The target is a DUF2147 domain-containing protein from Pseudovibrio.

Target sequence: MAAATAVCLLSPSLSASQIEGSWLTGDGAIVQIRPCSDGLCGKLVDFPPPAGEVKEKITDRYNEDKSKRNRKVLGINVLWNMAPVDDTTWAGMVYDPKRGLSAKATLELQKNGKLTLTGCKKVVVDICMSEDWVRSASR

Starting minibinder: GKRYSMPFPSDDPEFDIYVFEEFEKLLKKLIEKGYSDDEILKYIKEFAKAMVEEAKKRGIKVLNPN

Computed backbone of the complex, before any changes:
Amino acid sequence: MAAATAVCLLSPSLSASQIEGSWLTGDGAIVQIRPCSDGLCGKLVDFPPPAGEVKEKITDRYNEDKSKRNRKVLGINVLWNMAPVDDTTWAGMVYDPKRGLSAKATLELQKNGKLTLTGCKKVVVDICMSEDWVRSASR
Amino acid sequence: GKRYSMPFPSDDPEFDIYVFEEFEKLLKKLIEKGYSDDEILKYIKEFAKAMVEEAKKRGIKVLNPN
Repeated sequence: MAAATAVCLLSPSLSASQIEGSWLTGDGAIVQIRPCSDGLCGKLVDFPPPAGEVKEKITDRYNEDKSKRNRKVLGINVLWNMAPVDDTTWAGMVYDPKRGLSAKATLELQKNGKLTLTGCKKVVVDICMSEDWVRSASR
Repeated sequence: GKRYSMPFPSDDPEFDIYVFEEFEKLLKKLIEKGYSDDEILKYIKEFAKAMVEEAKKRGIKVLNPN
């Protein structure tokens, strides 16, 4: 006669929680990764402005969509639709407001705790650029 | 599909767009001619050197990724 013990594990996959938080980019910006309606999103919460400019007043002026050019860059999503591919990799989209370019993105959490972003744009072939992000103590 | 990395970012976003467009033109030409991946990588190294010299001529700083 065996008594069944049901222990409900309420925790979802650990992969999403592993990369939530604030990250310092290669350009000195801070991106905050959080759940959003379509997976994970990354919000641009800080960056070093160009010389002589005020961070809070910089607009999304290089955006290909002219209707978005008047919005402030601070606070926009620069990552979206990030969905897990495996335990340490997410795939979605990235936007670079300094260049006005969007690309397909992967984020890979390395064993040393760094997060590698690779952005690829397809023309004839995929042309890619990668950079490592480090976790930030920033809120 | 084949993928190739940009040789470098710079401190000038407009120059980065220029390099991207020139890189695309190079890759398109080499692929049309049927070059192997090893041959293409050799041309990419030469392209990267040329773009470093162009950046220097324009007073633009080439950045290294982490």

All structures and binding outcomes here are computed predictions, not laboratory measurements.

## Design 1: position 24

Does p.Glu24Pro give the target a stronger predicted partner than the starting binder? No, a weaker one. Neither binder is placed reliably, so contacts cannot explain this. Proline lacks a backbone amide hydrogen and may disrupt the binder's first helix.

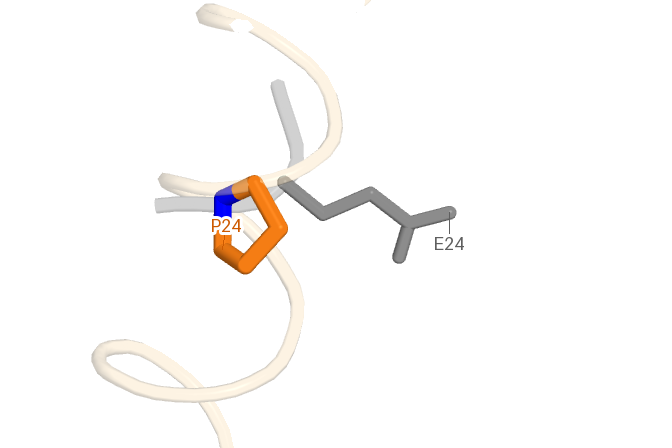
p.Glu24Pro, with the old binder laid onto the new pose and no target residue near enough to draw; close-ups show old side chains gray, new ones orange and target residues blue. Only one of the repeated predictions is pictured each time, with dashes for its possible hydrogen bonds; only those that persist from model to model count as bonds in the text.

## Design 2: position 6

Would p.Met6Phe be expected to mature affinity? No, predicted affinity stays about flat. This loop position remains hydrophobic, the binding mode remains uncertain, and the starting binder stays the incumbent.

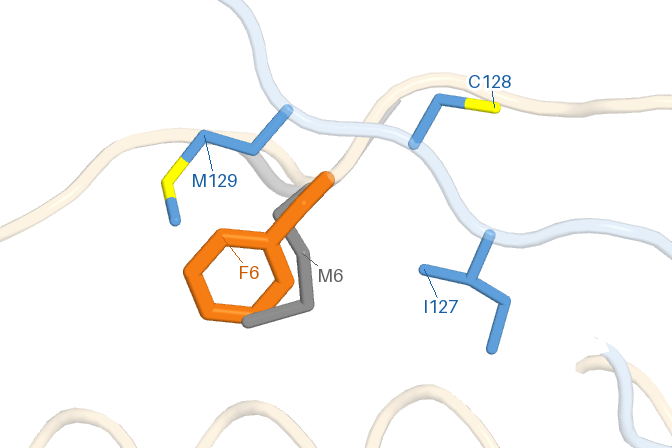
p.Met6Phe with target Ile127, Cys128 and Met129.

## Design 3: positions 14 and 17

Is the modelled interaction reinforced by p.Glu14Gln + p.Ile17Leu? No, it is likely undermined. The first helix loses a charge and has a hydrophobic side chain reshaped, but without a dependable pose or separate variants, neither mutation can be blamed.

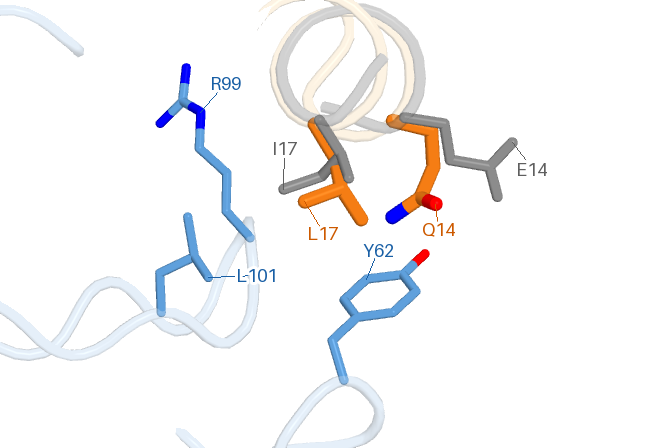
p.Glu14Gln + p.Ile17Leu with target Tyr62, Arg99 and Leu101.

## Design 4: position 2

True or false: with p.Lys2His, the binder is predicted to bind less well than the incumbent. True. A ring replaces a flexible, positive side chain in the N-terminal loop, but no trustworthy contacts show why that matters.

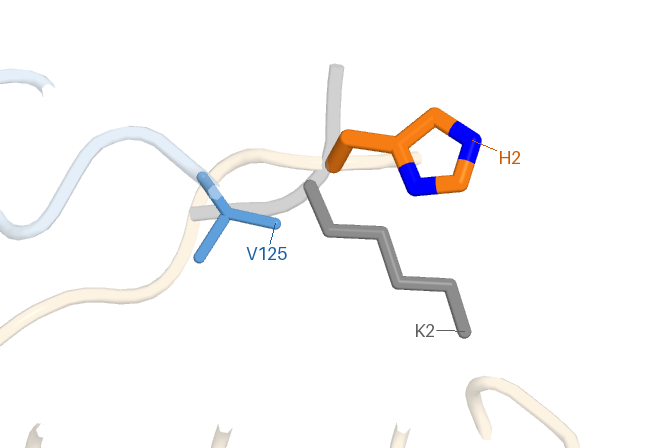
p.Lys2His with target Val125.

## Design 5: positions 2 and 27

Does p.Lys2Glu + p.Leu27Phe make a stronger predicted partner? No, a weaker one. Either the loop's reversed charge or the added bulk in the first helix could be responsible, and the placement is still too uncertain to tell.

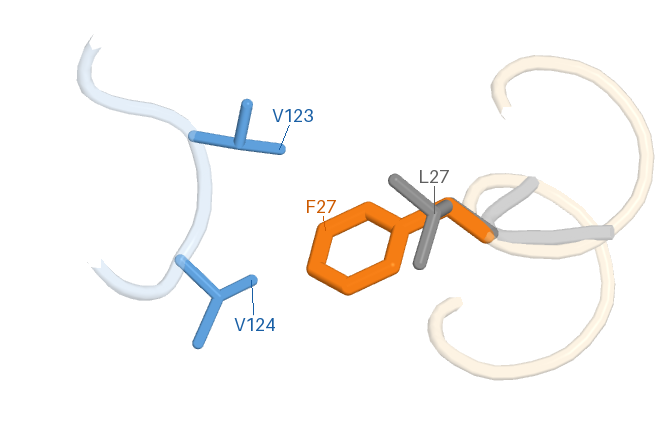
p.Leu27Phe with target Val123 and Val124, the old binder laid onto the new pose.

## Design 6: positions 9 and 14

Would p.Pro9Leu + p.Glu14Gln count as affinity-maturing in the predictions? Yes, computed affinity improves, and this becomes the incumbent. A credible pose appears. Binder Leu9, in the second strand, rests against target Met129, a natural hydrophobic pairing. In the first helix, Gln14 lies against target Tyr62 and hydrogen-bonds to the backbone of target Lys98. Neither mutation is isolated, and p.Glu14Gln was also part of unsuccessful design 3, so credit belongs to the pair.

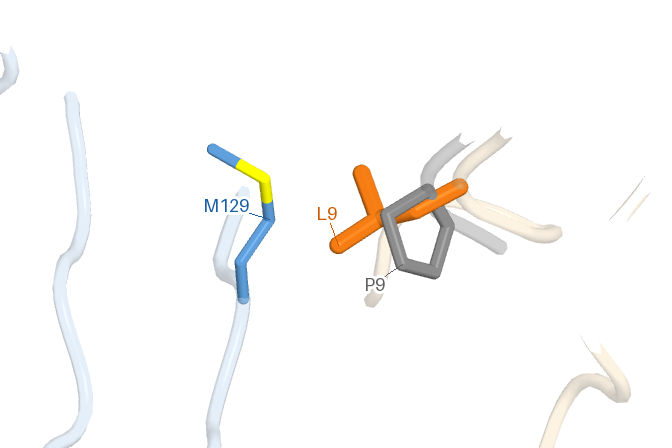
p.Pro9Leu with target Met129.

## Design 7: position 2

Is p.Lys2Gln predicted to reinforce the interaction? No, it likely leaves it much as is. Like lysine, glutamine touches target Val125 and makes a main-chain hydrogen bond with target Asp126. The positive charge seems dispensable in this pose, although the earlier histidine result warns that not every replacement is equivalent.

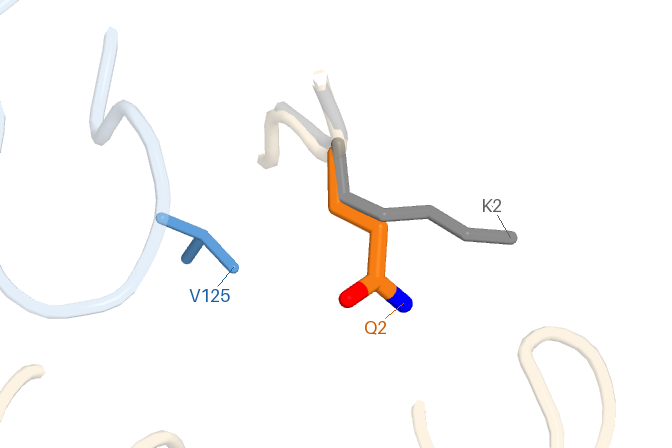
p.Lys2Gln with target Val125.

## Design 8: position 16

True or false: p.Asp16Lys leaves the binder with lower predicted affinity than the incumbent. True, much lower. Asp16, in the binder's first helix, sits against target Arg99 and forms a salt bridge with it. With lysine, no reliable pose remains, plausibly because an attraction has become a repulsion between positive charges.

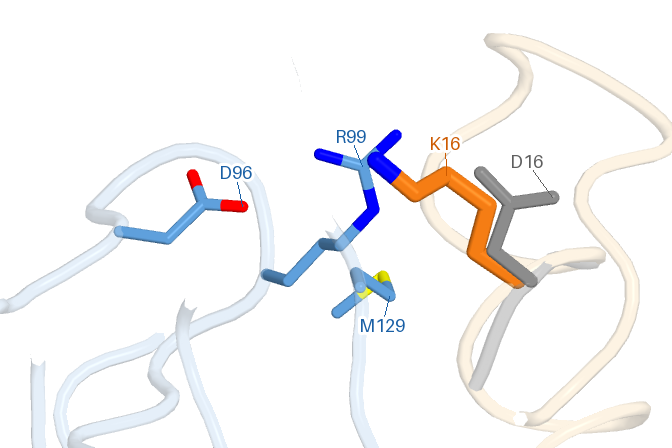
p.Asp16Lys laid onto the earlier pose, with target Asp96, Arg99 and Met129.

## Design 9: position 4

Does the target gain a stronger predicted partner from p.Tyr4Phe? No, a roughly equivalent one. Either ring in the binder's first strand meets target Val125, and the backbone hydrogen bonds to target Asp126 and Cys128 persist, so the hydroxyl appears unnecessary. Elsewhere, binder Gln14 loses its hydrogen bond to target Lys98 at no evident cost. The incumbent keeps tyrosine.

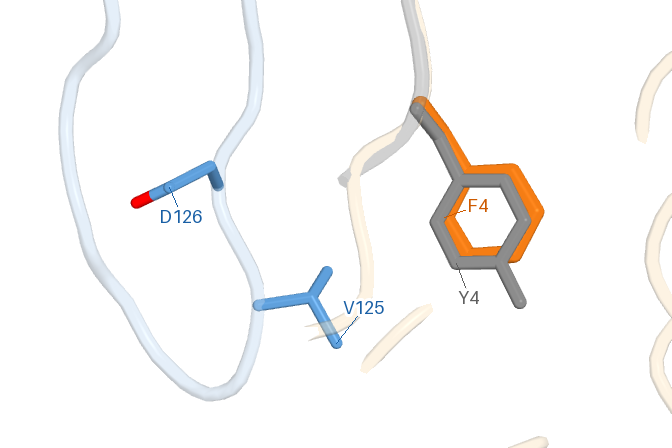
p.Tyr4Phe with target Val125 and Asp126.

## Design 10: positions 14 and 27

Is p.Gln14Glu + p.Leu27Arg expected to mature affinity? No, it erodes predicted affinity severely, and the pose becomes uncertain. Binder Leu27 nestles against target Val125 and Ile127, a greasy surface ill suited to arginine. Glutamate at 14, meanwhile, lacks the amide donor that could serve the backbone of target Lys98, though design 9 suggests that bond is expendable. Either mutation may contribute.

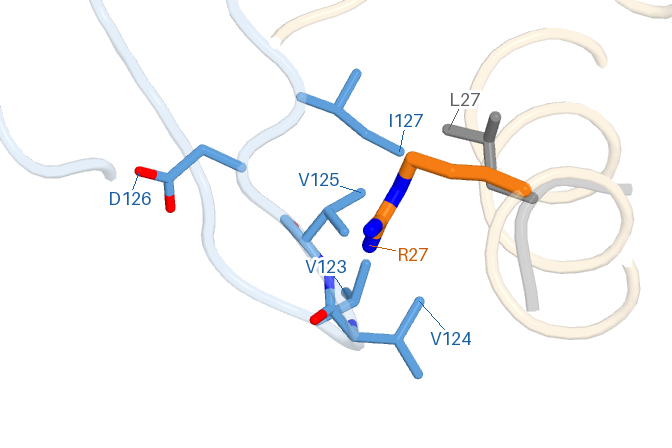
p.Leu27Arg laid onto the earlier pose, with target Val123, Val124, Val125, Asp126 and Ile127.

## Design 11: position 20

Does p.Phe20Leu reinforce the computed interaction? No, it is likely left about the same. In the binder's first helix, Phe20 contacts target Lys121 and Ile127; leucine keeps Ile127 and exchanges Lys121 for Leu101. Binder Glu24 also gains a salt bridge with target Lys121 and contact with target Ile127. These rearrangements bring no net benefit, so phenylalanine stays.

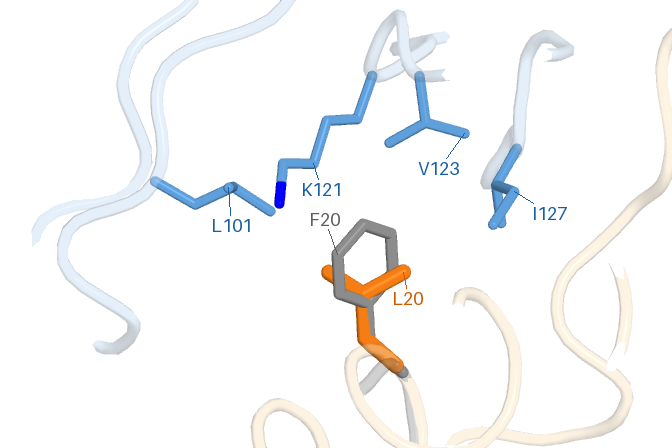
p.Phe20Leu with target Leu101, Lys121, Val123 and Ile127.

## Design 12: positions 4 and 28

True or false: with p.Tyr4Glu + p.Lys28Arg, predicted binding falls below the incumbent's. True, far below, and the binder can no longer be placed with confidence. Tyr4 covers target Val125 and pairs with the target's backbone, while Lys28, in the first helix, touches target Val124. Replacing an aromatic ring with a charge is the more drastic change and the likelier culprit, but the two are not separated.

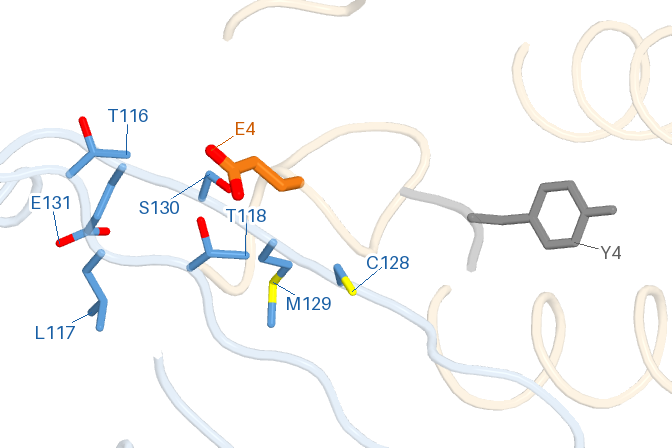
p.Tyr4Glu laid onto the earlier pose, with target residues including Thr118, Cys128 and Met129.

## Design 13: position 13

Is the binder a stronger predicted partner with p.Pro13Ile? No, a much weaker one, with no dependable pose. Binder Pro13 fits against target Lys98 and Arg99. Its compact, rigid ring may help start the first helix and suit this loop in a way that branched isoleucine cannot.

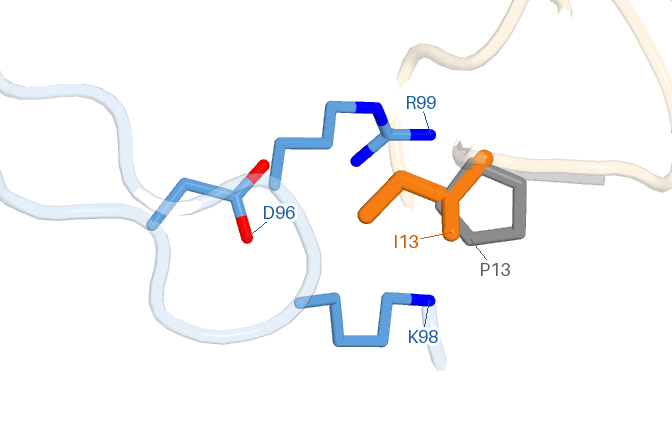
p.Pro13Ile laid onto the earlier pose, with target Asp96, Lys98 and Arg99.

## Design 14: positions 35 and 65

Would p.Tyr35Lys + p.Pro65Val be considered affinity-maturing? Yes, predicted affinity rises, and both mutations enter the incumbent. Neither binder position, 35 in a loop or 65 in the third strand, touches the target consistently before or after. Contacts do not explain the gain; an effect on the binder's own fold is possible.

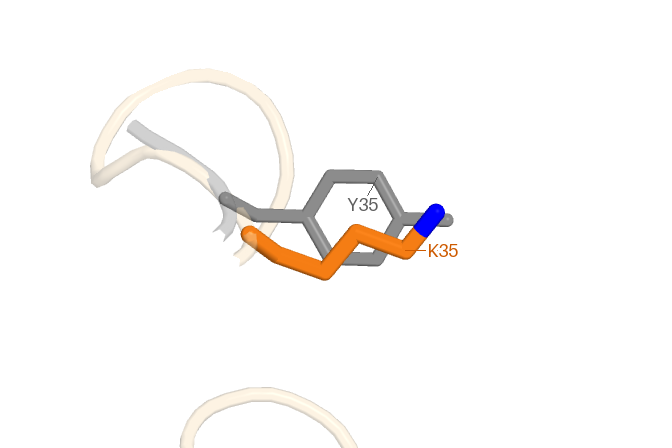
p.Tyr35Lys, with no target residue near enough to draw.

## Design 15: position 24

Is the modelled interaction reinforced by p.Glu24Ala? Yes, greatly, and this is the new incumbent. Both side chains contact target Val123, so the gain probably reflects a better match: a small nonpolar group replaces a carboxylate beside a hydrophobic residue. Alanine also favors helices, unlike the proline that fared poorly here in design 1.

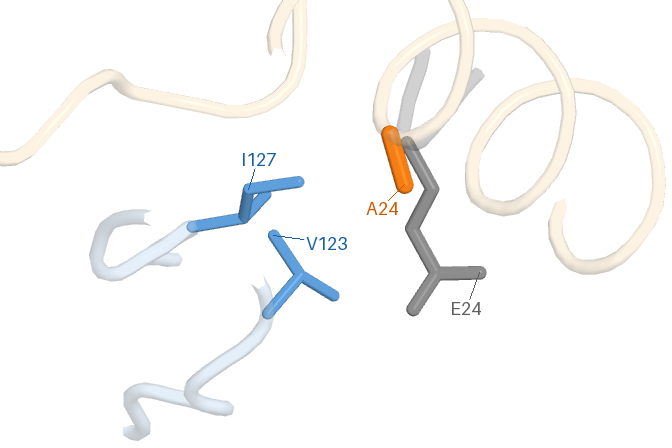
p.Glu24Ala with target Val123 and Ile127.

## Design 16: position 31

True or false: with p.Ile31Val, the binder is predicted to bind less well than the incumbent. False; it is predicted to bind better, and the mutation is kept. Ile31, in the binder's first helix, touches target Val124 and Val125, whereas valine touches only Val124. The shorter side chain may let the helix settle more comfortably, though the lost contact does not itself explain the gain.

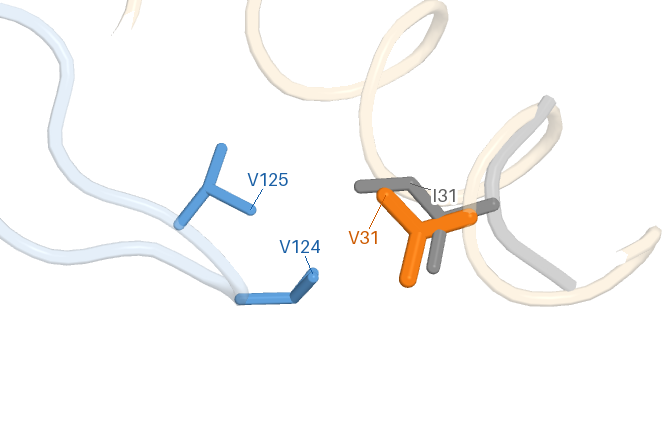
p.Ile31Val with target Val124 and Val125.

## What the predictions favor

The best design carries p.Pro9Leu + p.Glu14Gln + p.Glu24Ala + p.Ile31Val + p.Tyr35Lys + p.Pro65Val. It has a confidently modelled interface and is predicted to bind far better than the starting binder.

Final sequence: GKRYSMPFLSDDPQFDIYVFEEFAKLLKKLVEKGKSDDEILKYIKEFAKAMVEEAKKRGIKVLNVN

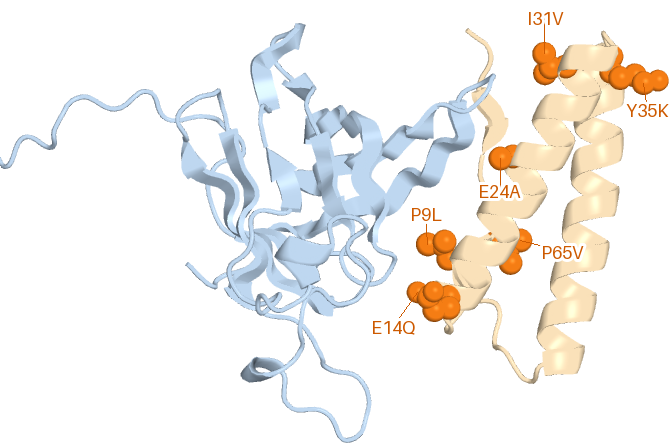
The whole final complex, with the target pale blue, the binder pale orange and side chains that differ from the start as orange spheres.

The predictions favor a binder that pairs its backbone with the target's strand at Asp126 and Cys128, here through positions 2, 4 and 6. Position 4 suits an aromatic ring against target Val125. Binder Arg3 adds a salt bridge to target Asp126, while Met6 and Leu9 cover target Met129.

The first helix should present a largely nonpolar face to target Val123, Val124, Val125 and Ile127: phenylalanine or leucine at 20, phenylalanine at 23, leucine at 27, and the smaller alanine at 24 and valine at 31. Near the helix's start, the predictions favor proline at 13 and aspartate at 16, both facing target Arg99, with the retained Gln14 beside target Tyr62.

They disfavor a positive charge at 16, isoleucine at 13, and proline or glutamate at 24. Charges at 4 and 27 also look best avoided, although each was tested only alongside another mutation.